# Design review: a nanobody against a YARHG domain-containing protein

The target was a YARHG domain-containing protein from Phyllobacteriaceae.

Target sequence: MNQFTKANLRQLSCENLWYVRNSIFAENGYCFRTKRAQSYFDNAGCWVSDQAQVKLSLIERQNVGSIVQVEGERGCPK

Starting nanobody, numbered sequentially along the chain: QVQLQESGGGLVQAGGSLRLSCAASGSLDSDGVMGWYRQAPGKQREFVAISFLGNTVYAGSVKGRFTISRDNAKNTVYLQMNSLEPEDTAVYYCNVRQSGGNYWGQGTQVTVSA

The predicted pose of the binder on its target:
């Protein structure tokens, strides 16, 4: 996974920022709890129910942080 | 409305390579997220890779072996699959997410023999 630039993230809609961020958690075994997330990512084979315990690489943590920052800047719904 | 057409699936020996293509027709947003998912028999569909605005995200199980690329002028996304393993056997689906919709192709079968 490459490091995302905030310039590129700022071009995404709030919906796609949410989708990209959650795809990182889905790939790393997160068990989604909301109907919205479950409509895009299945929970089959997930193994981590606490988002804080999801193991992310350094680059993945940086990318999630950048997405969250851009979501905050734009007032995206949580 | 977006229509997606996948191609490039087939039967390949373990260690081999395949290249999948997905051509999108209709109106794509420049900030659309295009990608690949796969579903093996008896399993739920899993994320493989996405591409957006020159960025990529890969599933951990395919990182270093698969490469997503995108030709925005042709509205086409590619998946180069190298060092294929029997566990990569699945139907591979193209996906586009954009304002106005979440679109899926009909899938292309990839079978990796031992």
């Amino acid at each position: 996974m490459n490091q995302f630039t905030k310039a590129n993230l700022r071009q995404l809609s709030c919906e796609n920022l949410w989708y990209v961020r959650n795809s990182i958690f889905a790939e790393n075994g997160y068990c989604f709890r909301t109907k919205r997330a479950q409509s895009y990512f299945d929970n089959a084979g997930c193994w981590v129910s606490d988002q804080a315990q999801v193991k992310l690489s350094l680059i993945e943590r940086q990318n999630v942080g950048s997405i969250v920052q851009v979501e905050g800047e734009r007032g995206c719904p949580k | 409305q977006v229509q997606l057409q996948e191609s490039g699936g087939g039967l390949v020996q373990a260690g081999g390579s395949l290249r999948l293509s997905c051509a999108a027709s209709g109106s794509l947003d420049s900030d659309g997220v295009m990608g690949w998912y796969r579903q093996a028999p008896g399993k739920q569909r899993e994320f493989v890779a996405i591409s957006f605005l020159g960025n990529t995200v890969y599933a951990g199980s395919v990182k270093g072996r698969f490469t997503i690329s995108r030709d925005n002028a042709k509205n086409t996304v590619y998946l180069q699959m190298n060092s294929l393993e029997p566990e990569d056997t699945a139907v591979y689906y193209c996906n586009v997410r954009q304002s106005g919709g979440n679109y899926w192709g009909q899938g292309t079968q990839v079978t990796v023999s031992a």

All structures and changes in binding described here came from prediction, and none was measured.

## 1. F52->L

The first candidate replaced F52 in the binder's CDR2, whose ring lay against target residues F4, L9, L12 and V20. It underperformed the starting design in silico, and F52 was kept. Its placement on the target was too uncertain to read contacts from, but the smaller leucine probably filled this hydrophobic patch less completely.

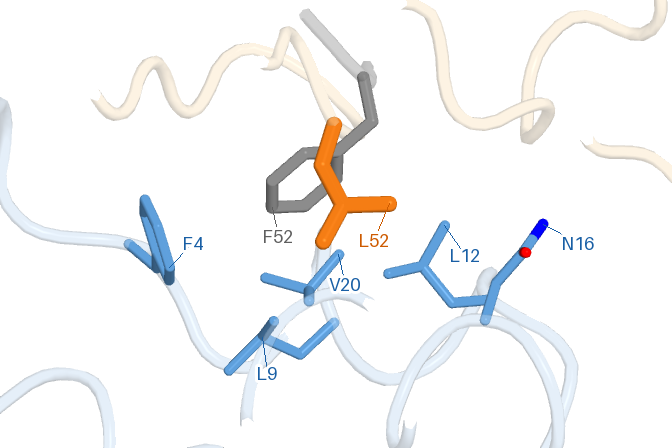
F52->L is laid onto the earlier design's pose, with the old side chain gray, the new one orange and target residues F4, L9, L12, N16 and V20 blue. Each close-up shows one of several predicted models, with close polar atoms joined by dashes; the text counts only contacts that most of the models share.

## 2. L53->K

The neighbouring CDR2 residue, L53, touched target N8 and Q11 and made a backbone hydrogen bond to N8. Lysine in its place was disfavored by the calculation and was dropped. No reliable pose emerged, though a charged side chain may have been a poor substitute for leucine's compact nonpolar surface.

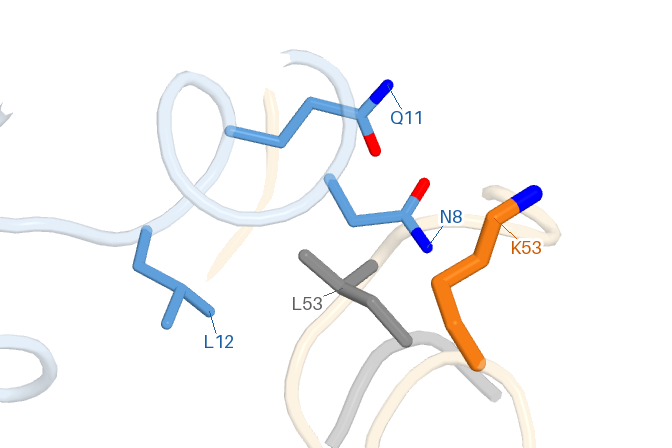
L53->K is shown with target N8, Q11 and L12.

## 3. D31->E

In CDR1, binder D31 rested against target Q11, and glutamate lengthened it while preserving the charge. The mutation was predicted to be deleterious, so the starting design remained the best design so far. Without a dependable model of the complex, the cause was unclear.

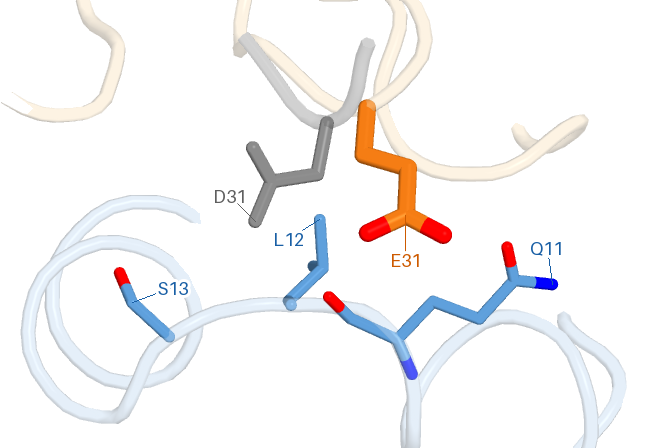
D31->E is overlaid on the earlier design's pose beside target Q11, L12 and S13.

## 4. N55->Y

Binder N55, in CDR2, hydrogen-bonded to target N2 and contacted F4. With tyrosine there, the candidate outperformed the starting design in silico by a wide margin and became the best design so far.

Y55 lay against target N2, F4 and N8. It gave up the hydrogen bond to N2 but formed others with N8 and the backbone of T5. The likely advantage was that tyrosine suited both characters of this N-terminal stretch, offering a broad ring to F4 and a hydroxyl to the nearby polar groups.

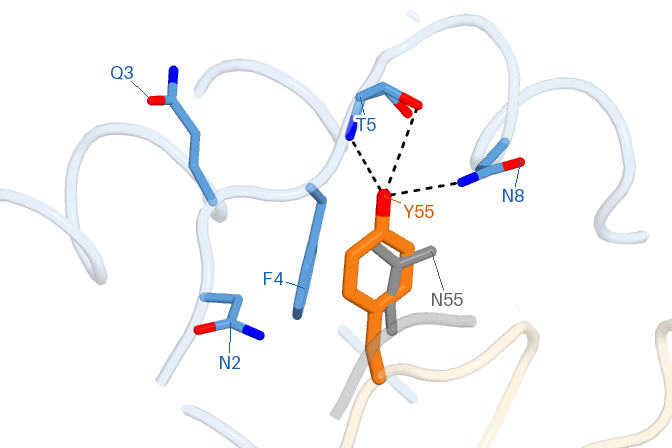
N55->Y is shown with target N2, Q3, F4, T5 and N8.

## 5. V57->Y

With Y55 in place, tyrosine was next tried at CDR2 residue V57, which touched target M1 and S23. The calculation strongly disfavored this candidate, and valine stayed. The complex could not be modelled with confidence. One plausible reading was that the ring was too bulky for a site that suited a short, branched side chain.

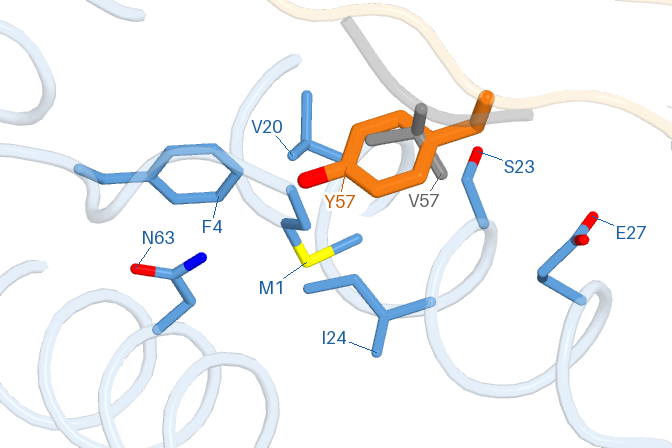
V57->Y appears among target residues including M1, V20, S23, I24 and E27.

## 6. F52->D

Aspartate replaced binder F52, which in the best design so far contacted target F4, L12 and V20. This mutation was predicted to be strongly deleterious and was discarded. There was no trustworthy pose, but losing the ring and bringing a carboxylate against nonpolar side chains would be expected to cost both packing and favorable contact with water.

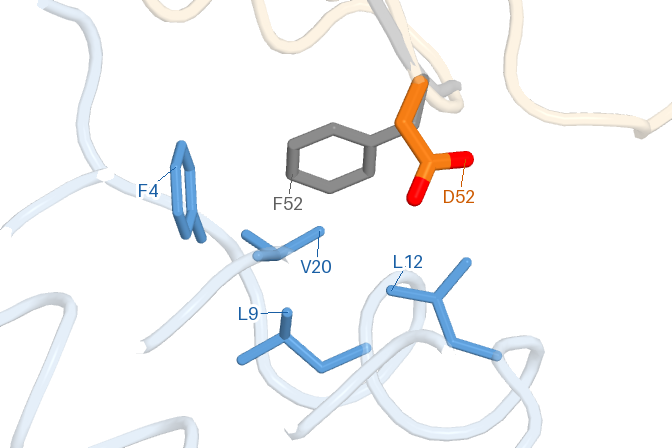
F52->D is laid onto the earlier design's pose with target F4, L9, L12 and V20.

## 7. Y58->I

Binder Y58, in CDR2, only grazed target E27. Changing it to isoleucine was predicted to be neutral, and the change was not adopted. I58 had the same marginal contact with E27, suggesting that this side chain contributed little to the interface.

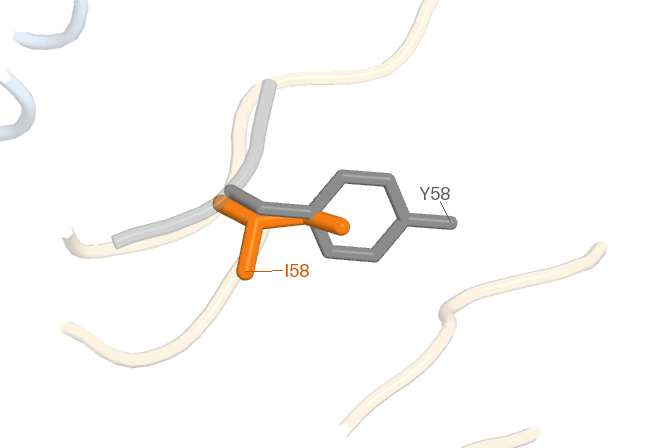
Y58->I is shown with no target residue close enough to be drawn.

## 8. L53->K

Lysine was tried at binder position 53 again, now in the design carrying Y55, where leucine touched target N8, Q11 and L12. The candidate underperformed the best design so far in silico and was set aside.

K53 stayed against N8 and formed a hydrogen bond to Q11, but the contact with L12 was gone. The new polar interaction apparently did not repay the loss of nonpolar packing.

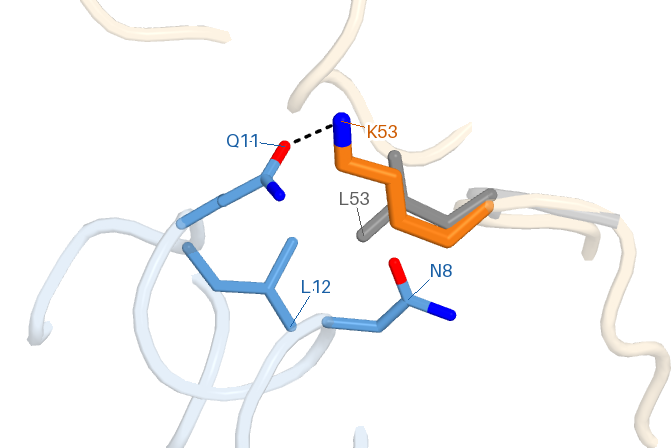
L53->K appears beside target N8, Q11 and L12.

## 9. F52->K

This candidate put lysine in place of binder F52, the ring that met target F4, L12 and V20. It was heavily disfavored by the calculation and went no further. Its binding mode was unresolved. Since aspartate had also fared badly, the patch seemed to need a nonpolar partner and to accept neither charge.

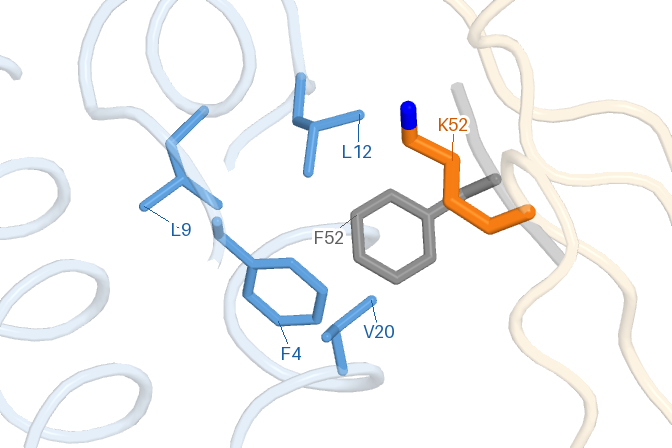
F52->K is shown with target F4, L9, L12 and V20.

## 10. D31->E

Binder D31, still against target Q11, was again changed to glutamate, this time alongside Y55. The calculation found the mutation roughly neutral, and aspartate was retained. E31 touched Q11 much as D31 had. Extra length had helped in neither background, although the contacts did not explain why it was penalized only in the starting design.

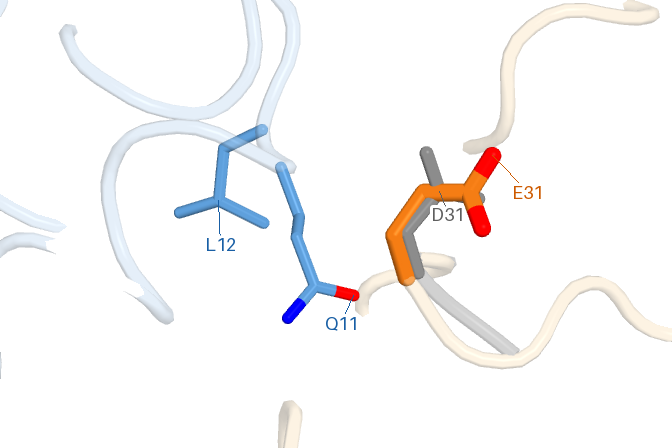
D31->E is shown next to target Q11 and L12.

## 11. V57->M

Methionine, longer and more flexible than valine, replaced binder V57 at its contact with target M1 and S23. The mutation was predicted to be deleterious and was not kept.

M57 preserved those contacts and also reached target I24, but binder I50 lost its contact with target V20. The larger side chain may have disturbed neighbouring packing, which would fit the heavier penalty for tyrosine here. A residue could thus touch more of the target while the design as a whole fared worse.

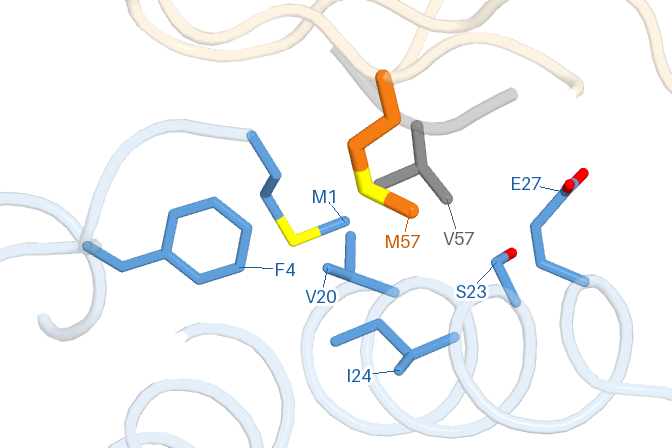
V57->M is shown with target M1, F4, V20, S23, I24 and E27.

## 12. F52->S

Small, uncharged serine was substituted for binder F52, opposite target F4, L12 and V20. This candidate greatly underperformed in silico, leaving the best design so far unchanged. No convincing pose was found. Because serine carried no charge, the loss of hydrophobic bulk was probably damaging in itself, in keeping with the earlier result for leucine.

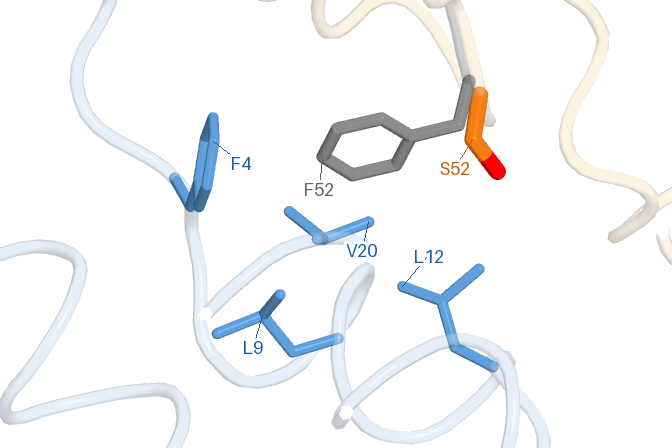
F52->S appears with target F4, L9, L12 and V20.

## 13. D31->N

Binder D31, in contact with target Q11, was exchanged for asparagine, which has a similar size and no charge. The calculation favored this candidate, and it became the best design so far, carrying N31 and Y55.

N31 still lay against Q11 and added a hydrogen bond to its backbone. An amide can donate a hydrogen bond where a carboxylate cannot, which may explain why asparagine helped and glutamate did not. A close, like-charge contact between binder framework residue E46 and target D42 also disappeared, so the gain may not have been entirely local.

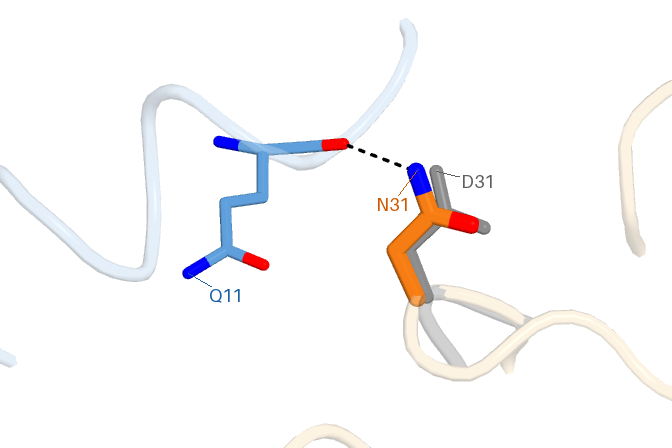
D31->N is shown beside target Q11.

## 14. L53->F

Phenylalanine replaced binder L53, which touched target N8, Q11 and L12. The mutation was predicted to be beneficial and was carried forward with N31 and Y55.

F53 met the same target residues, so its broader nonpolar face probably covered them more fully. That reading also fitted the penalties for lysine. Elsewhere, binder I50 gained a contact with target S23, and binder E46 returned to its position against target D42, a potentially repulsive pairing that did not prevent the improvement.

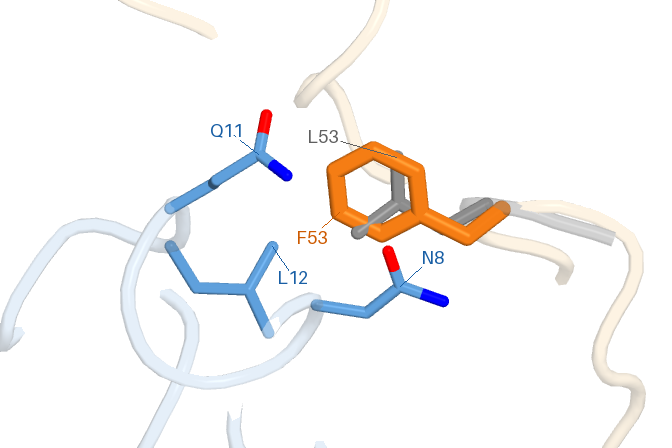
L53->F is shown with target N8, Q11 and L12.

## 15. I50->R

Binder I50, in CDR2, sat against target Y19, V20 and S23. Arginine at this position was strongly disfavored by the calculation, and isoleucine remained. The candidate could not be placed reliably, but a long, charged side chain was probably hard to accommodate against this largely nonpolar part of the helix.

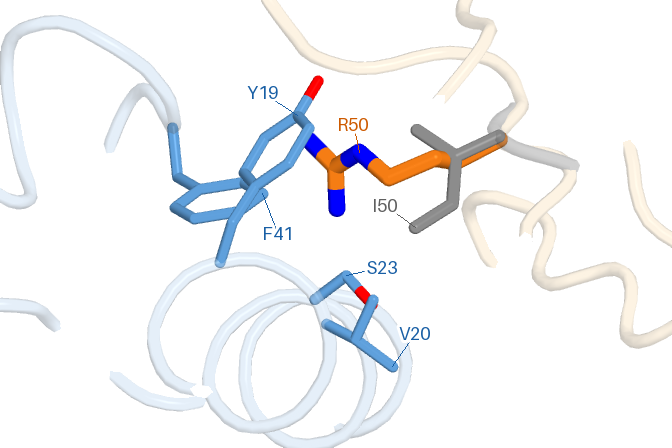
I50->R is overlaid on the earlier design's pose with target Y19, V20, S23 and F41.

## 16. V33->A

In CDR1, binder V33 contacted target N16 and Y19. Trimming it to alanine was predicted to be highly deleterious, so valine was kept. The model was too uncertain to show new contacts. Removing valine's methyl groups may have left a gap against the target helix or weakened support for the surrounding binder loops.

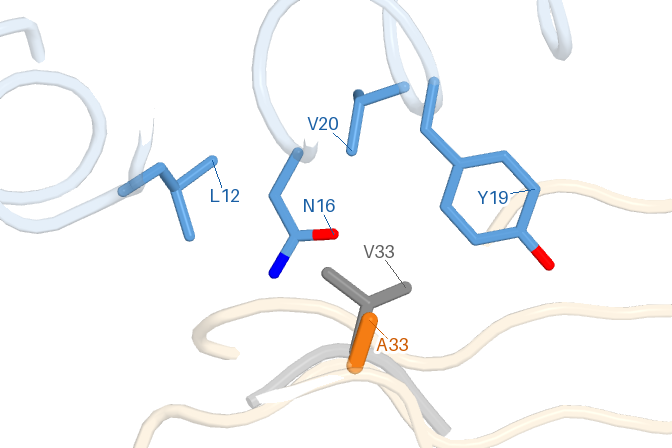
V33->A is laid onto the earlier design's pose with target L12, N16, Y19 and V20.

## 17. Y58->L

Leucine was tried in place of binder Y58, which lay just within reach of target E27. The candidate performed about as well in silico as the best design so far, and tyrosine stayed. Like isoleucine, L58 merely brushed E27, again pointing to a peripheral position.

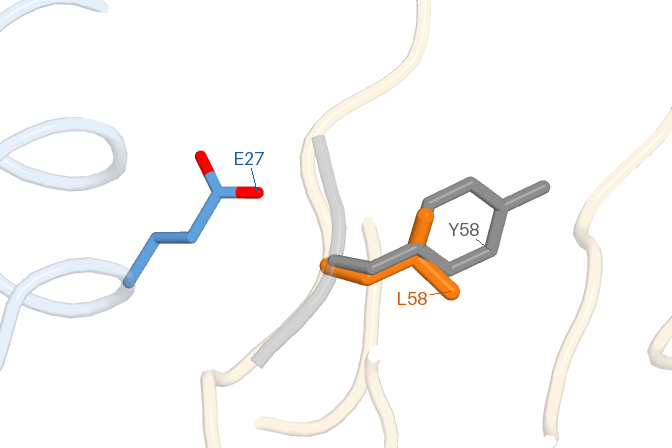
Y58->L is shown near target E27.

## 18. R97->Q

Glutamine replaced R97 in the binder's CDR3. The arginine formed a salt bridge with target E15, a backbone hydrogen bond to N16 and a hydrogen bond to Y40, and lay against Y19 and Y40. The candidate underperformed in silico, and R97 was retained.

Q97 preserved the hydrogen bonds and the tyrosine contacts but lacked the salt bridge. Losing that charge pair was the likeliest cause, although binder V57 also lost contact with target I24.

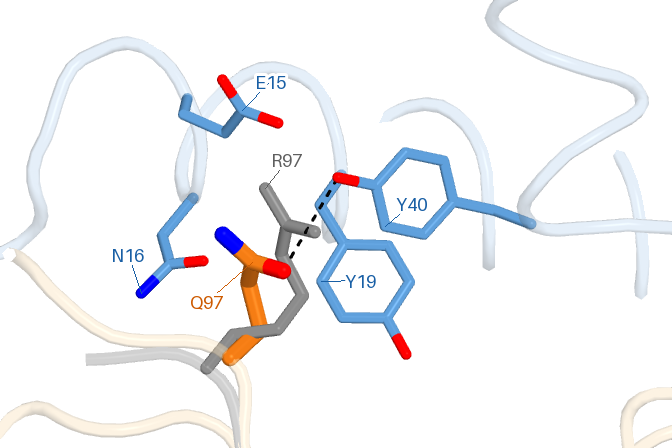
R97->Q is shown with target E15, N16, Y19 and Y40.

## The final design and what the target wants

The best design overall was candidate 14, which combined D31->N, L53->F and N55->Y. It far outperformed the starting nanobody in silico, and its interface was predicted with moderate confidence.

Final sequence: QVQLQESGGGLVQAGGSLRLSCAASGSLDSNGVMGWYRQAPGKQREFVAISFFGYTVYAGSVKGRFTISRDNAKNTVYLQMNSLEPEDTAVYYCNVRQSGGNYWGQGTQVTVSA

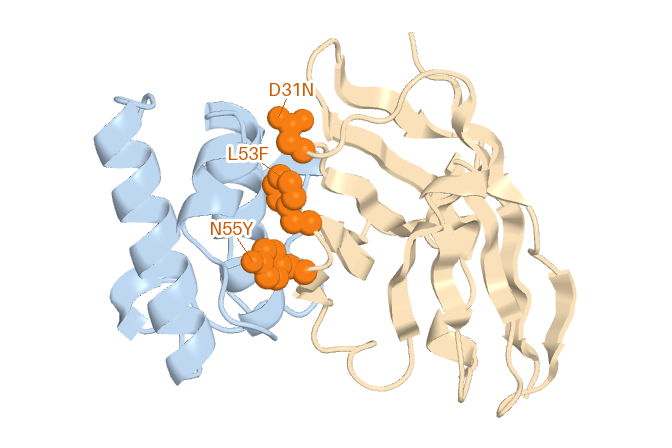
The whole final complex is shown with the target pale blue, the binder pale orange and the side chains changed by D31->N, L53->F and N55->Y as orange spheres.

The predictions favored an aromatic CDR2 over the target's N-terminal region. Binder F52 covered target F4, L12 and V20 and was preferred to every replacement tried. Binder F53 lay across target N8, Q11 and L12, while Y55, the largest single gain, combined packing against target F4 with hydrogen bonds to N8 and the T5 backbone. At binder position 31, a neutral amide able to bond to the target's Q11 backbone was preferred to either acidic residue.

Along the target helix bearing N16, Y19, V20 and S23, the calculation favored keeping the binder's branched hydrophobic residues V33, I50 and V57, together with the positive charge of R97 opposite target E15. The framework also took part in the final model: binder Y37 hydrogen-bonded to target Y19, R45 bonded to the backbone of target S39, F47 touched target S23, A26 and F41, and K63 formed a salt bridge with target E27. These positions were never mutated, nor was binder E46 beside the like-charged target D42, so their importance remained untested.

Binder position 58 was indifferent to the replacements tried. The changes to avoid, according to the predictions, were charged side chains at binder positions 50, 52 and 53, smaller ones at 33 and 52, bulkier ones at 57, and loss of the positive charge at 97.